The target is the cDENN domain of the mouse guanine nucleotide exchange factor C9orf72 homolog: DIADTVLNDDDIGDSCHEGFLLNAISSHLQTCGCSVVVGSSAEKVNKIVRTLCLFLTPAERKCSRLCEAESSFKYESGLFVQGLLKDATGSFVLPFRQVMYAPYPTTHIDVDVNTVKQMPPCHEHIYNQRRYMRSELTAFWRAT

The starting design is a 63-residue minibinder: MTREERRELRKVFVWLLRVMFRKAGKSEEELQEYIKALNKIIDTEDDPRAINSKVIALYDQIQ

Here is the predicted structure of the unmutated complex.
């Protein structure tokens, strides 16, 4: 639900959350709306997922998935945004083959430790691809 | 886009703009000018992809 985003939460404005959210949103846009959000709390994960889905078309939102509190969650290739839960030990293991053969870079967000990274991790290739295809994005997000 | 979707997208983009202006140390008067331009884009475009592209181009002008 759109009303249940991080921007409707009283904890917006926390400088730690601010930097993390800025990085998450900018990387999400750089990877053309393709993001994986992981964490230990379904509520926290899903708030981020809903926020990122604001930037998607209706068709892309249908190819996105919230996480479920009791699911054995599995990464699913071909989605735009998906939420995934860490296991009971606090671990999350991506299926290597599916991730490495994704047709384009994907943003990976861990809400427990506030990290954002792009996978596959070829920064030079991703940077050049962004510059030729999304040059205005690259200049903007670097300044932040 | 629905009215609710447009409202929520506006919230996120305004928030991003305020963060960028704070980091750049720019004035509130200039921020309000950018907010006006942002709202015009959001109010005149119906495709989120078009909004994203135009807003990013606007934000690239921030020195």
């Amino acid at each position: 639900d759109i009303a249940d985003t991080v921007l409707n939460d009283d904890d917006i404005g926390d400088s730690c959350h601010e930097g993390f959210l800025l990085n998450a949103i900018s990387s999400h846009l750089q990877t053309c709306g393709c993001s994986v959000v992981v964490g230990s709390s379904a509520e926290k994960v899903n708030k981020i997922v809903r926020t990122l889905c604001l930037f998607l078309t209706p068709a892309e939102r249908k190819c996105s998935r919230l996480c479920e509190a009791e699911s054995s969650f599995k990464y699913e290739s071909g989605l735009f945004v998906q939420g995934l839960l860490k296991d009971a030990t606090g671990s999350f293991v991506l299926p290597f083959r599916q991730v490495m053969y994704a047709p384009y870079p994907t943003t990976h967000i861990d809400v427990d430790v506030n990290t954002v990274k792009q996978m596959p991790p070829c920064h030079e290739h991703i940077y050049n691809q962004r510059r030729y295809m999304r040059s205005e994005l690259t200049a903007f997000w670097r300044a932040t | 886009m629905t009215r609710e979707e447009r409202r929520e997208l506006r919230k996120v983009f305004v928030w991003l703009l305020r963060v960028m202006f704070r980091k750049a140390g720019k004035s509130e008067e200039e921020l309000q000018e950018y907010i006006k331009a942002l709202n015009k884009i959001i109010d005149t475009e119906d495709d989120p992809r078009a909004i994203n592209s135009k807003v990013i181009a606007l934000y690239d002008q921030i020195q």

The site is largely helical, with a hydrophobic core formed by target Leu7, Leu21, Leu22, Ile25, Leu29, Leu54 and Phe55. Charged target residues, including Glu18, Glu60 and Arg61, lie around it. The binder's first helix lays Leu9, Val12, Phe13 and Trp15 across this surface, while its third helix reaches target Leu29 and the loop carrying target Leu56 and Thr57.

Every structure and every effect on binding described here comes from computation, not experiment. Each candidate is made from the current lead, the best design so far, and all mutations are in the binder.

## Candidate 1: Glu8Ala

Glu8, in the binder's first helix, rests against target Ile2 and Leu54 and hydrogen bonds to target Asn8. Against the starting design, the Glu8Ala variant ties on predicted affinity.

Alanine keeps only the Leu54 contact, while binder Lys11 finds a salt bridge with target Asp9. The glutamate seems dispensable, perhaps because its neighbor compensates. The starting design remains the lead.

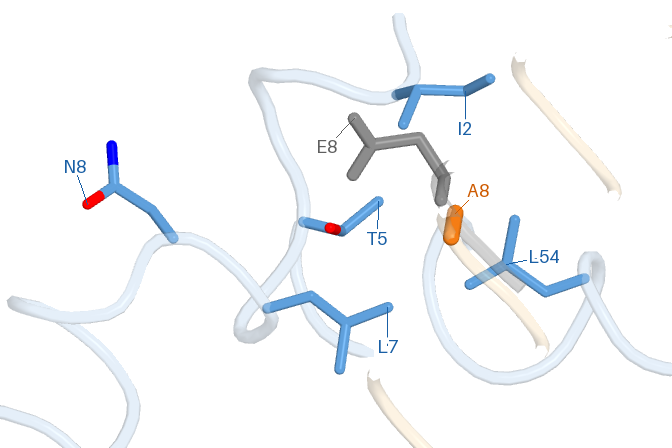
Glu8Ala beside target Ile2, Asn8 and Leu54, with the old side chain gray, the new one orange and target residues blue. Only one of the repeated predictions is pictured each time, with dashes for its possible hydrogen bonds; the description keeps to bonds found in a majority of the models.

## Candidate 2: Arg49Ile/Tyr59Met

Both positions lie in the third helix. Arg49 forms a salt bridge with target Glu60 and a hydrogen bond to the backbone of target Cys32, and Tyr59 touches target Phe140. Relative to the current lead, predicted binding is essentially unchanged.

The binder shifts, bringing Ile49 against target Thr57, Gln129 and Arg130 and leaving Met59 without a steady partner. New packing may offset the lost interactions, but the pair is not kept.

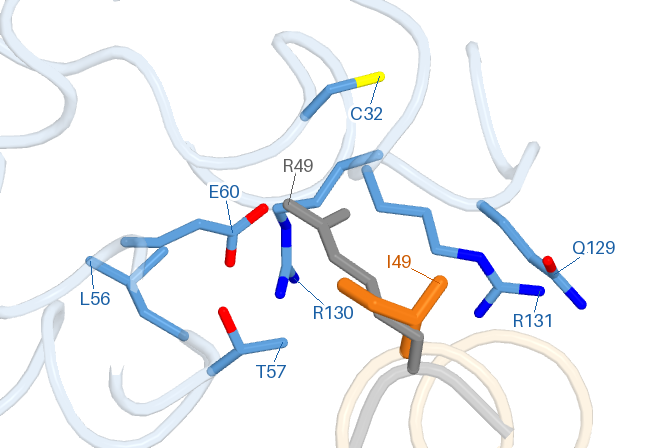
Arg49Ile with target Cys32, Thr57, Glu60, Gln129 and Arg130.

## Candidate 3: Val19Arg/Asp47Gln

Val19, in the first helix, leans on target Glu18, while Asp47, in a binder loop, just grazes target Thr57. The computed binding call for this pair is a loss.

Arg19 adds a salt bridge with Glu18, and Gln47 makes no lasting contact. Binder Arg22 already pairs with that glutamate, so a second arginine may add too little to repay the cost of shedding water. Either mutation could be responsible, and both are dropped.

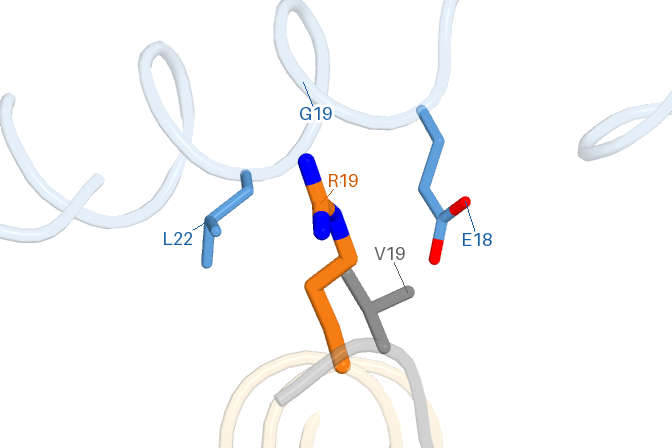
Val19Arg near target Glu18, Gly19 and Leu22.

## Candidate 4: Pro48Ile

Pro48 sits at the start of the third helix, against target Leu56 and Thr57. If Pro48Ile is made, the binder is expected to bind the target better.

Ile48 keeps the Thr57 contact and reaches target Phe55, and farther along the helix binder Ile56 meets target Leu29. A larger hydrophobic side chain probably joins this helix more closely to the core of the site, though removing proline's backbone constraint could also matter. This becomes the current lead.

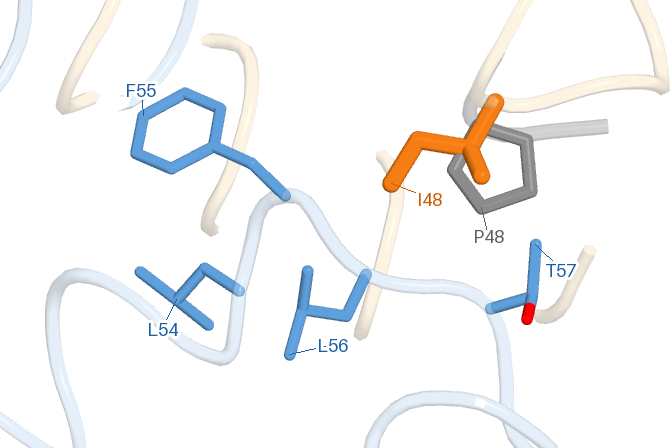
Pro48Ile alongside target Leu54, Phe55, Leu56 and Thr57.

## Candidate 5: Leu9Met/Met20Ser

In the lead's first helix, Leu9 contacts target Leu54 and Phe55, and Met20 contacts target Leu22. Leu9Met/Met20Ser is predicted to be strongly detrimental to binding.

Met9 retains only Phe55, and Ser20 hardly reaches Leu22. A small polar serine plausibly leaves hydrophobic surface uncovered, although its effect cannot be separated from that of Met9. The lead stands.

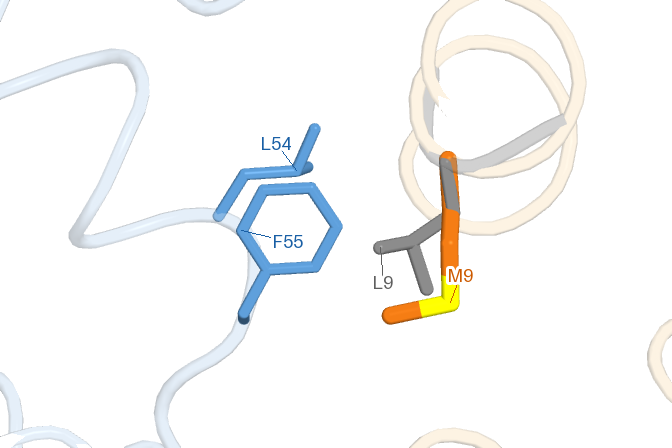
Leu9Met with target Leu54 and Phe55, the old binder overlaid on the new pose.

## Candidate 6: Ile48Gln

Binder Ile48 lies against target Phe55 and Thr57, and glutamine puts a polar amide in its place. Against the current lead, the Ile48Gln variant probably loses on predicted affinity.

Gln48 touches both residues and target Leu56 too, but binder Arg49 loses its salt bridge with target Glu60. An amide may suit the phenylalanine ring less well than a hydrocarbon does, even with more neighbors. Isoleucine stays.

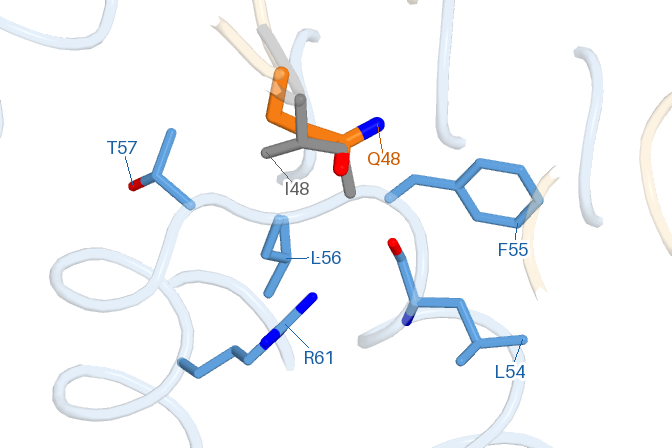
Ile48Gln next to target Phe55, Leu56 and Thr57.

## Candidate 7: Leu9Ile/Arg49Ser

Binder Leu9 covers target Leu54 and Phe55, while binder Arg49 touches target Thr57 and pairs with target Glu60. With both mutations, modelled binding deteriorates relative to the lead.

Ile9 keeps the same partners, whereas Ser49 instead hydrogen bonds to target Arg134 and Thr138. The lost salt bridge is an incomplete explanation, since candidate 2 tolerates that loss. Serine's small size or isoleucine's different branching may contribute. Neither is carried forward.

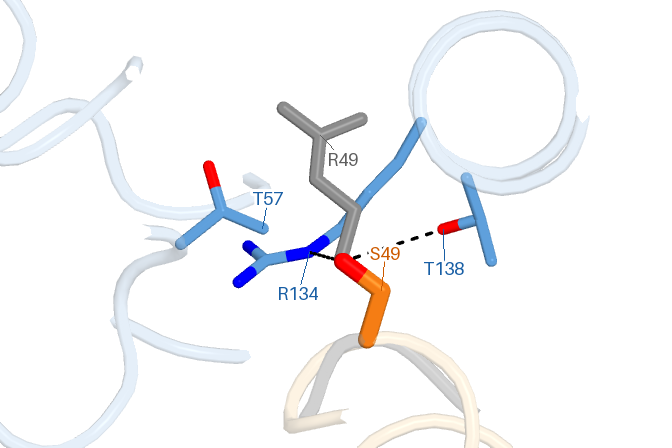
Arg49Ser with target Thr57, Arg134 and Thr138, the old binder overlaid on the new pose.

## Candidate 8: Glu8Phe

In the current lead, Glu8 touches target Ile2 and Leu54, both hydrophobic. The computed binding call for Glu8Phe is a large loss.

Phe8 contacts only Ile2. Elsewhere, binder Glu5 loses its salt bridge with target Arg61, and binder Leu9 and Leu16 part from target Leu54 and Ile25, respectively. The rigid, bulky ring seems to disturb the seating of the first helix, despite new salt bridges to target Asp9. Glutamate stays.

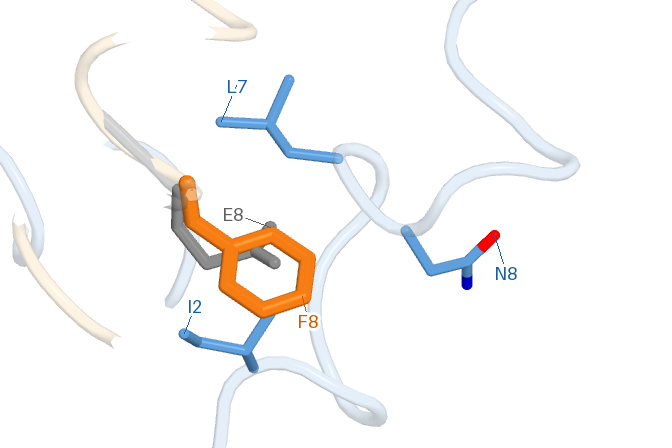
Glu8Phe with target Ile2, Leu7 and Asn8, the old binder overlaid on the new pose.

## Candidate 9: Lys11Gln

Lys11, in the first helix, lies along target Leu7 and hydrogen bonds to its backbone. If Lys11Gln is made, the binder is expected to bind worse.

Gln11 touches target Ile2 and Leu7 but lacks the hydrogen bond. Binder Glu8 now sits close to the like-charged target Asp1, and binder Ile56 leaves target Leu29. Lysine's positive charge may be useful beside this acidic stretch of the target, and it is retained.

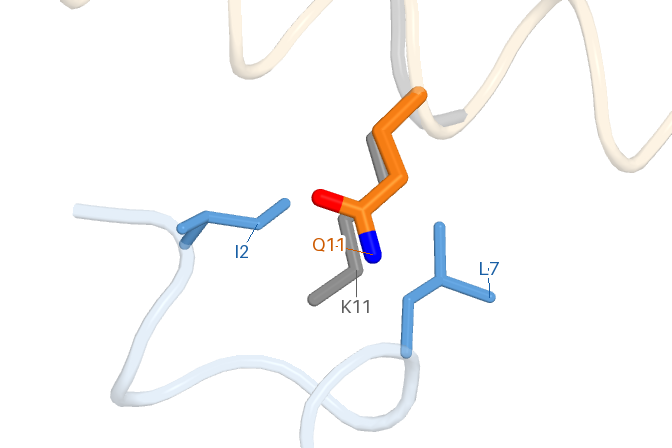
Lys11Gln with target Ile2 and Leu7, the old binder overlaid on the new pose.

## Candidate 10: Leu16Met

Leu16, in the first helix, faces target Leu22 and Ile25. Relative to the current lead, Leu16Met is predicted to benefit binding.

Met16 has the same partners, and neighboring binder Trp15 gains contact with target Leu22. Unbranched, flexible methionine may fit this surface more closely and let the tryptophan settle. It joins Ile48 in the lead.

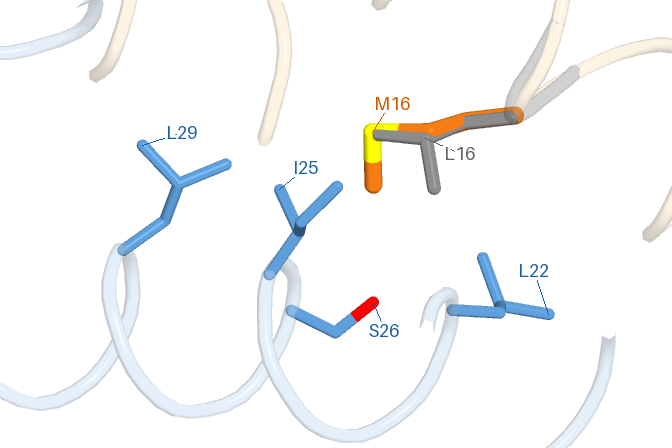
Leu16Met with target Leu22, Ile25, Ser26 and Leu29, the old binder overlaid on the new pose.

## Candidate 11: Val12Ile/Ile56Leu

Val12, in the first helix, touches target Leu7 and Phe55, and Ile56, in the third, touches target Leu29. Against the lead, the double variant ties on predicted affinity.

Both keep their partners, with binder Ile12 adding target Ala3 and binder Leu56 adding target Gln30 and Met133. However, binder Phe13 loses target Leu29, and binder Glu4 and Glu8 approach target Asp1. Gains and costs may cancel, and the lead is unchanged.

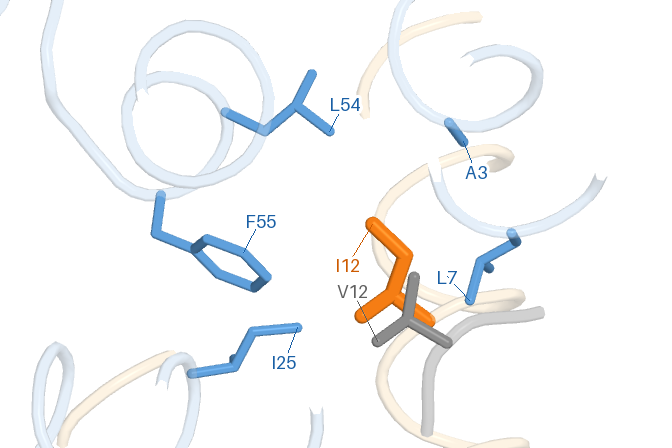
Val12Ile among target Ala3, Leu7 and Phe55.

## Candidate 12: Glu45Gln

Glu45 sits in a binder loop with no consistent target contact. With its charge removed, computed binding stays about level with the lead.

Gln45 finds no steady partner either, which probably explains the indifference despite some contact changes elsewhere. The mutation is not adopted.

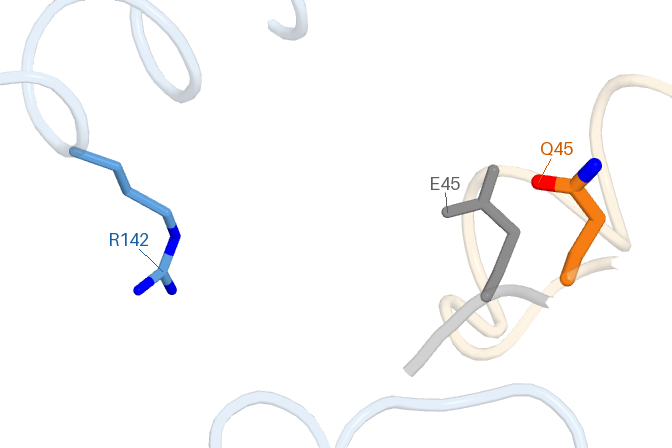
Glu45Gln shown with target Arg142.

## Candidate 13: Val12Ile/Met20Leu

Both mutations are in the first helix, where Val12 meets target Leu7 and Phe55 and Met20 meets target Leu22. The computed binding call for the pair is a gain.

The new side chains keep those partners. Binder Glu8 and Lys11 now touch target Leu7, while binder Trp15 gives up that contact and hydrogen bonds to the backbone of the target's own Ile12. Modest changes in hydrophobic shape may seat the helix better, though neither mutation can be credited alone. Both enter the lead.

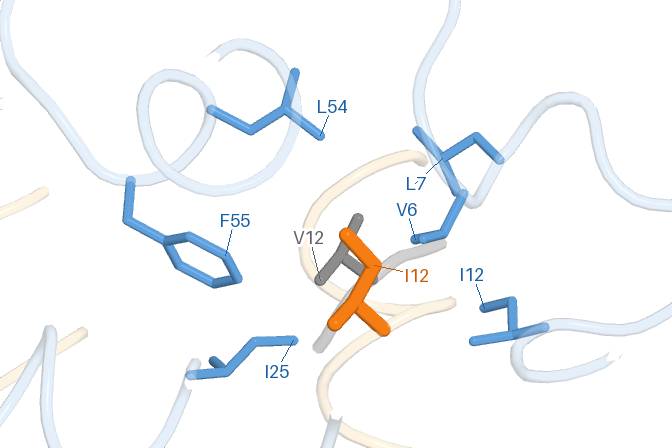
Val12Ile with target Leu7, Ile12, Ile25 and Phe55.

## Candidate 14: Leu9Val/Glu29Gly

Binder Leu9 now touches only target Phe55, and Glu29, in the binder's second helix, has no stable contact with the target. If both mutations are made, the binder is expected to bind about equally well.

Val9 reaches target Leu54 and Phe55, Gly29 stays off the interface, and binder Trp15 loses its hydrogen bond. A smaller hydrophobic residue appears adequate at position 9 in this setting. The lead remains as it is.

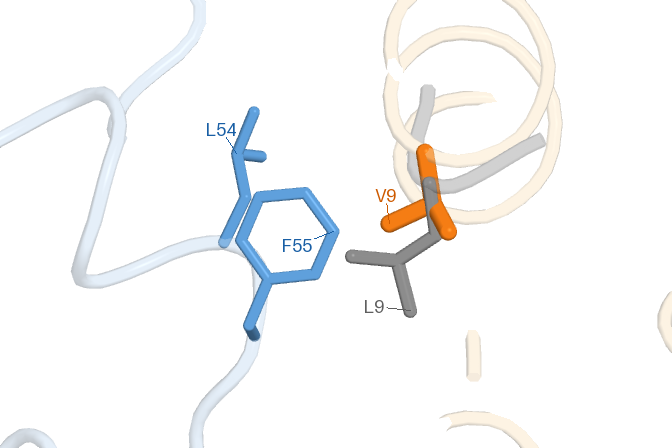
Leu9Val beside target Leu54 and Phe55.

## Candidate 15: Ile56Leu

Binder Ile56 rests on target Leu29, and leucine moves its branch point one carbon outward. Relative to the current lead, Ile56Leu is predicted to be detrimental to binding.

The leucine adds target Gln30, but binder Glu8, Lys11 and Ile12 all lose target Leu7, suggesting that a change on the third helix can displace the first. A similar cost might mask a benefit from Val12Ile in candidate 11, although the backgrounds differ. Isoleucine stays.

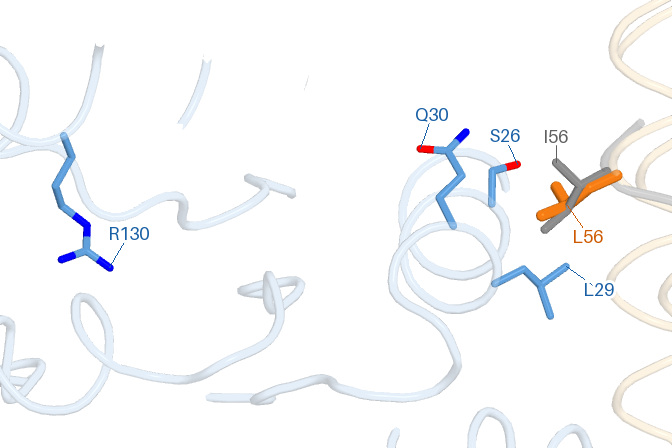
Ile56Leu with target Ser26, Leu29, Gln30 and Arg130.

## Candidate 16: Glu8Arg

Binder Glu8 now lies against target Ile2 and Leu7, and arginine reverses its charge. Against the current lead, the Glu8Arg variant ties on predicted affinity.

Arg8 keeps both contacts. Taken with alanine and phenylalanine, this suggests that the position is indifferent to charge and accepts a small or flexible side chain more readily than a rigid ring. The mutation is not kept.

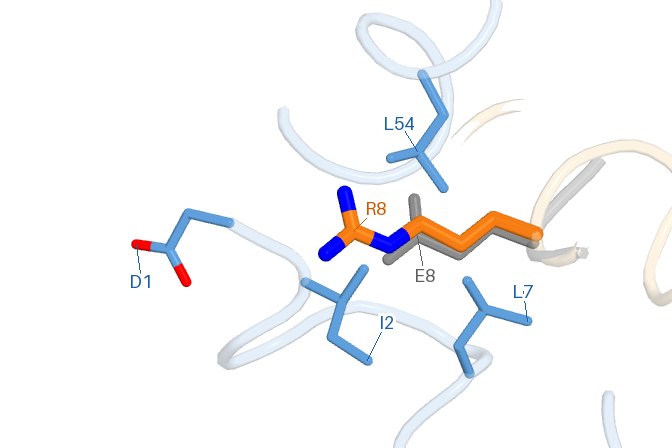
Glu8Arg near target Asp1, Ile2, Leu7 and Leu54.

## The final design

The best design carries Val12Ile/Leu16Met/Met20Leu/Pro48Ile and is predicted to bind far better than the start, with a confidently modelled interface.

Its sequence is: MTREERRELRKIFVWMLRVLFRKAGKSEEELQEYIKALNKIIDTEDDIRAINSKVIALYDQIQ

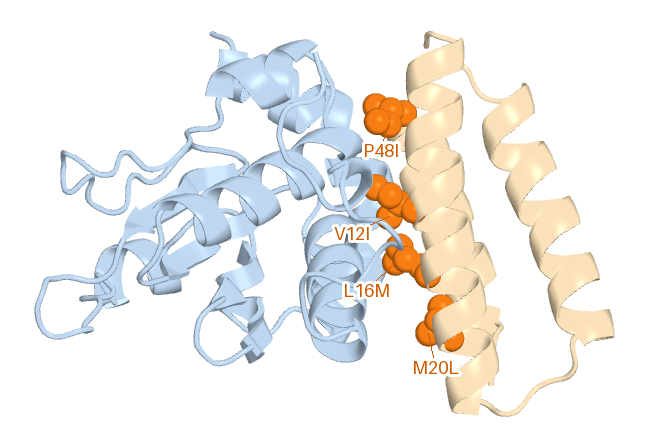
The final complex, with the target pale blue, the binder pale orange and the side chains of Val12Ile/Leu16Met/Met20Leu/Pro48Ile as orange spheres.

## What this target wants

The predictions favor a closely fitted hydrophobic face on the binder's first helix. Binder Leu9, Ile12 and Phe13 gather around target Phe55, while binder Trp15, Met16 and Leu20 cover target Leu22. Flexible methionine is preferred to leucine at 16, and isoleucine at 12 with leucine at 20 is favored as a pair. At the edges, lysine is preferred to glutamine at 11, and binder Arg22, never varied, supplies a salt bridge to target Glu18.

On the third helix, the predictions favor isoleucine at 48 for target Phe55 and its adjoining loop, and isoleucine at 56 for target Leu29. Between them, binder Asn52 hydrogen bonds to the target backbone, and binder Arg49 pairs with target Glu60, though that bridge appears replaceable.

They argue against phenylalanine at 8, leucine at 56 and probably glutamine at 48. Arginine at 19 and serine at 20 or 49 are also suspect, but appear only alongside other mutations. Extra salt bridges and hydrogen bonds are an unreliable guide here, and every predicted gain comes from exchanging nonpolar side chains already at the interface for others of a different shape.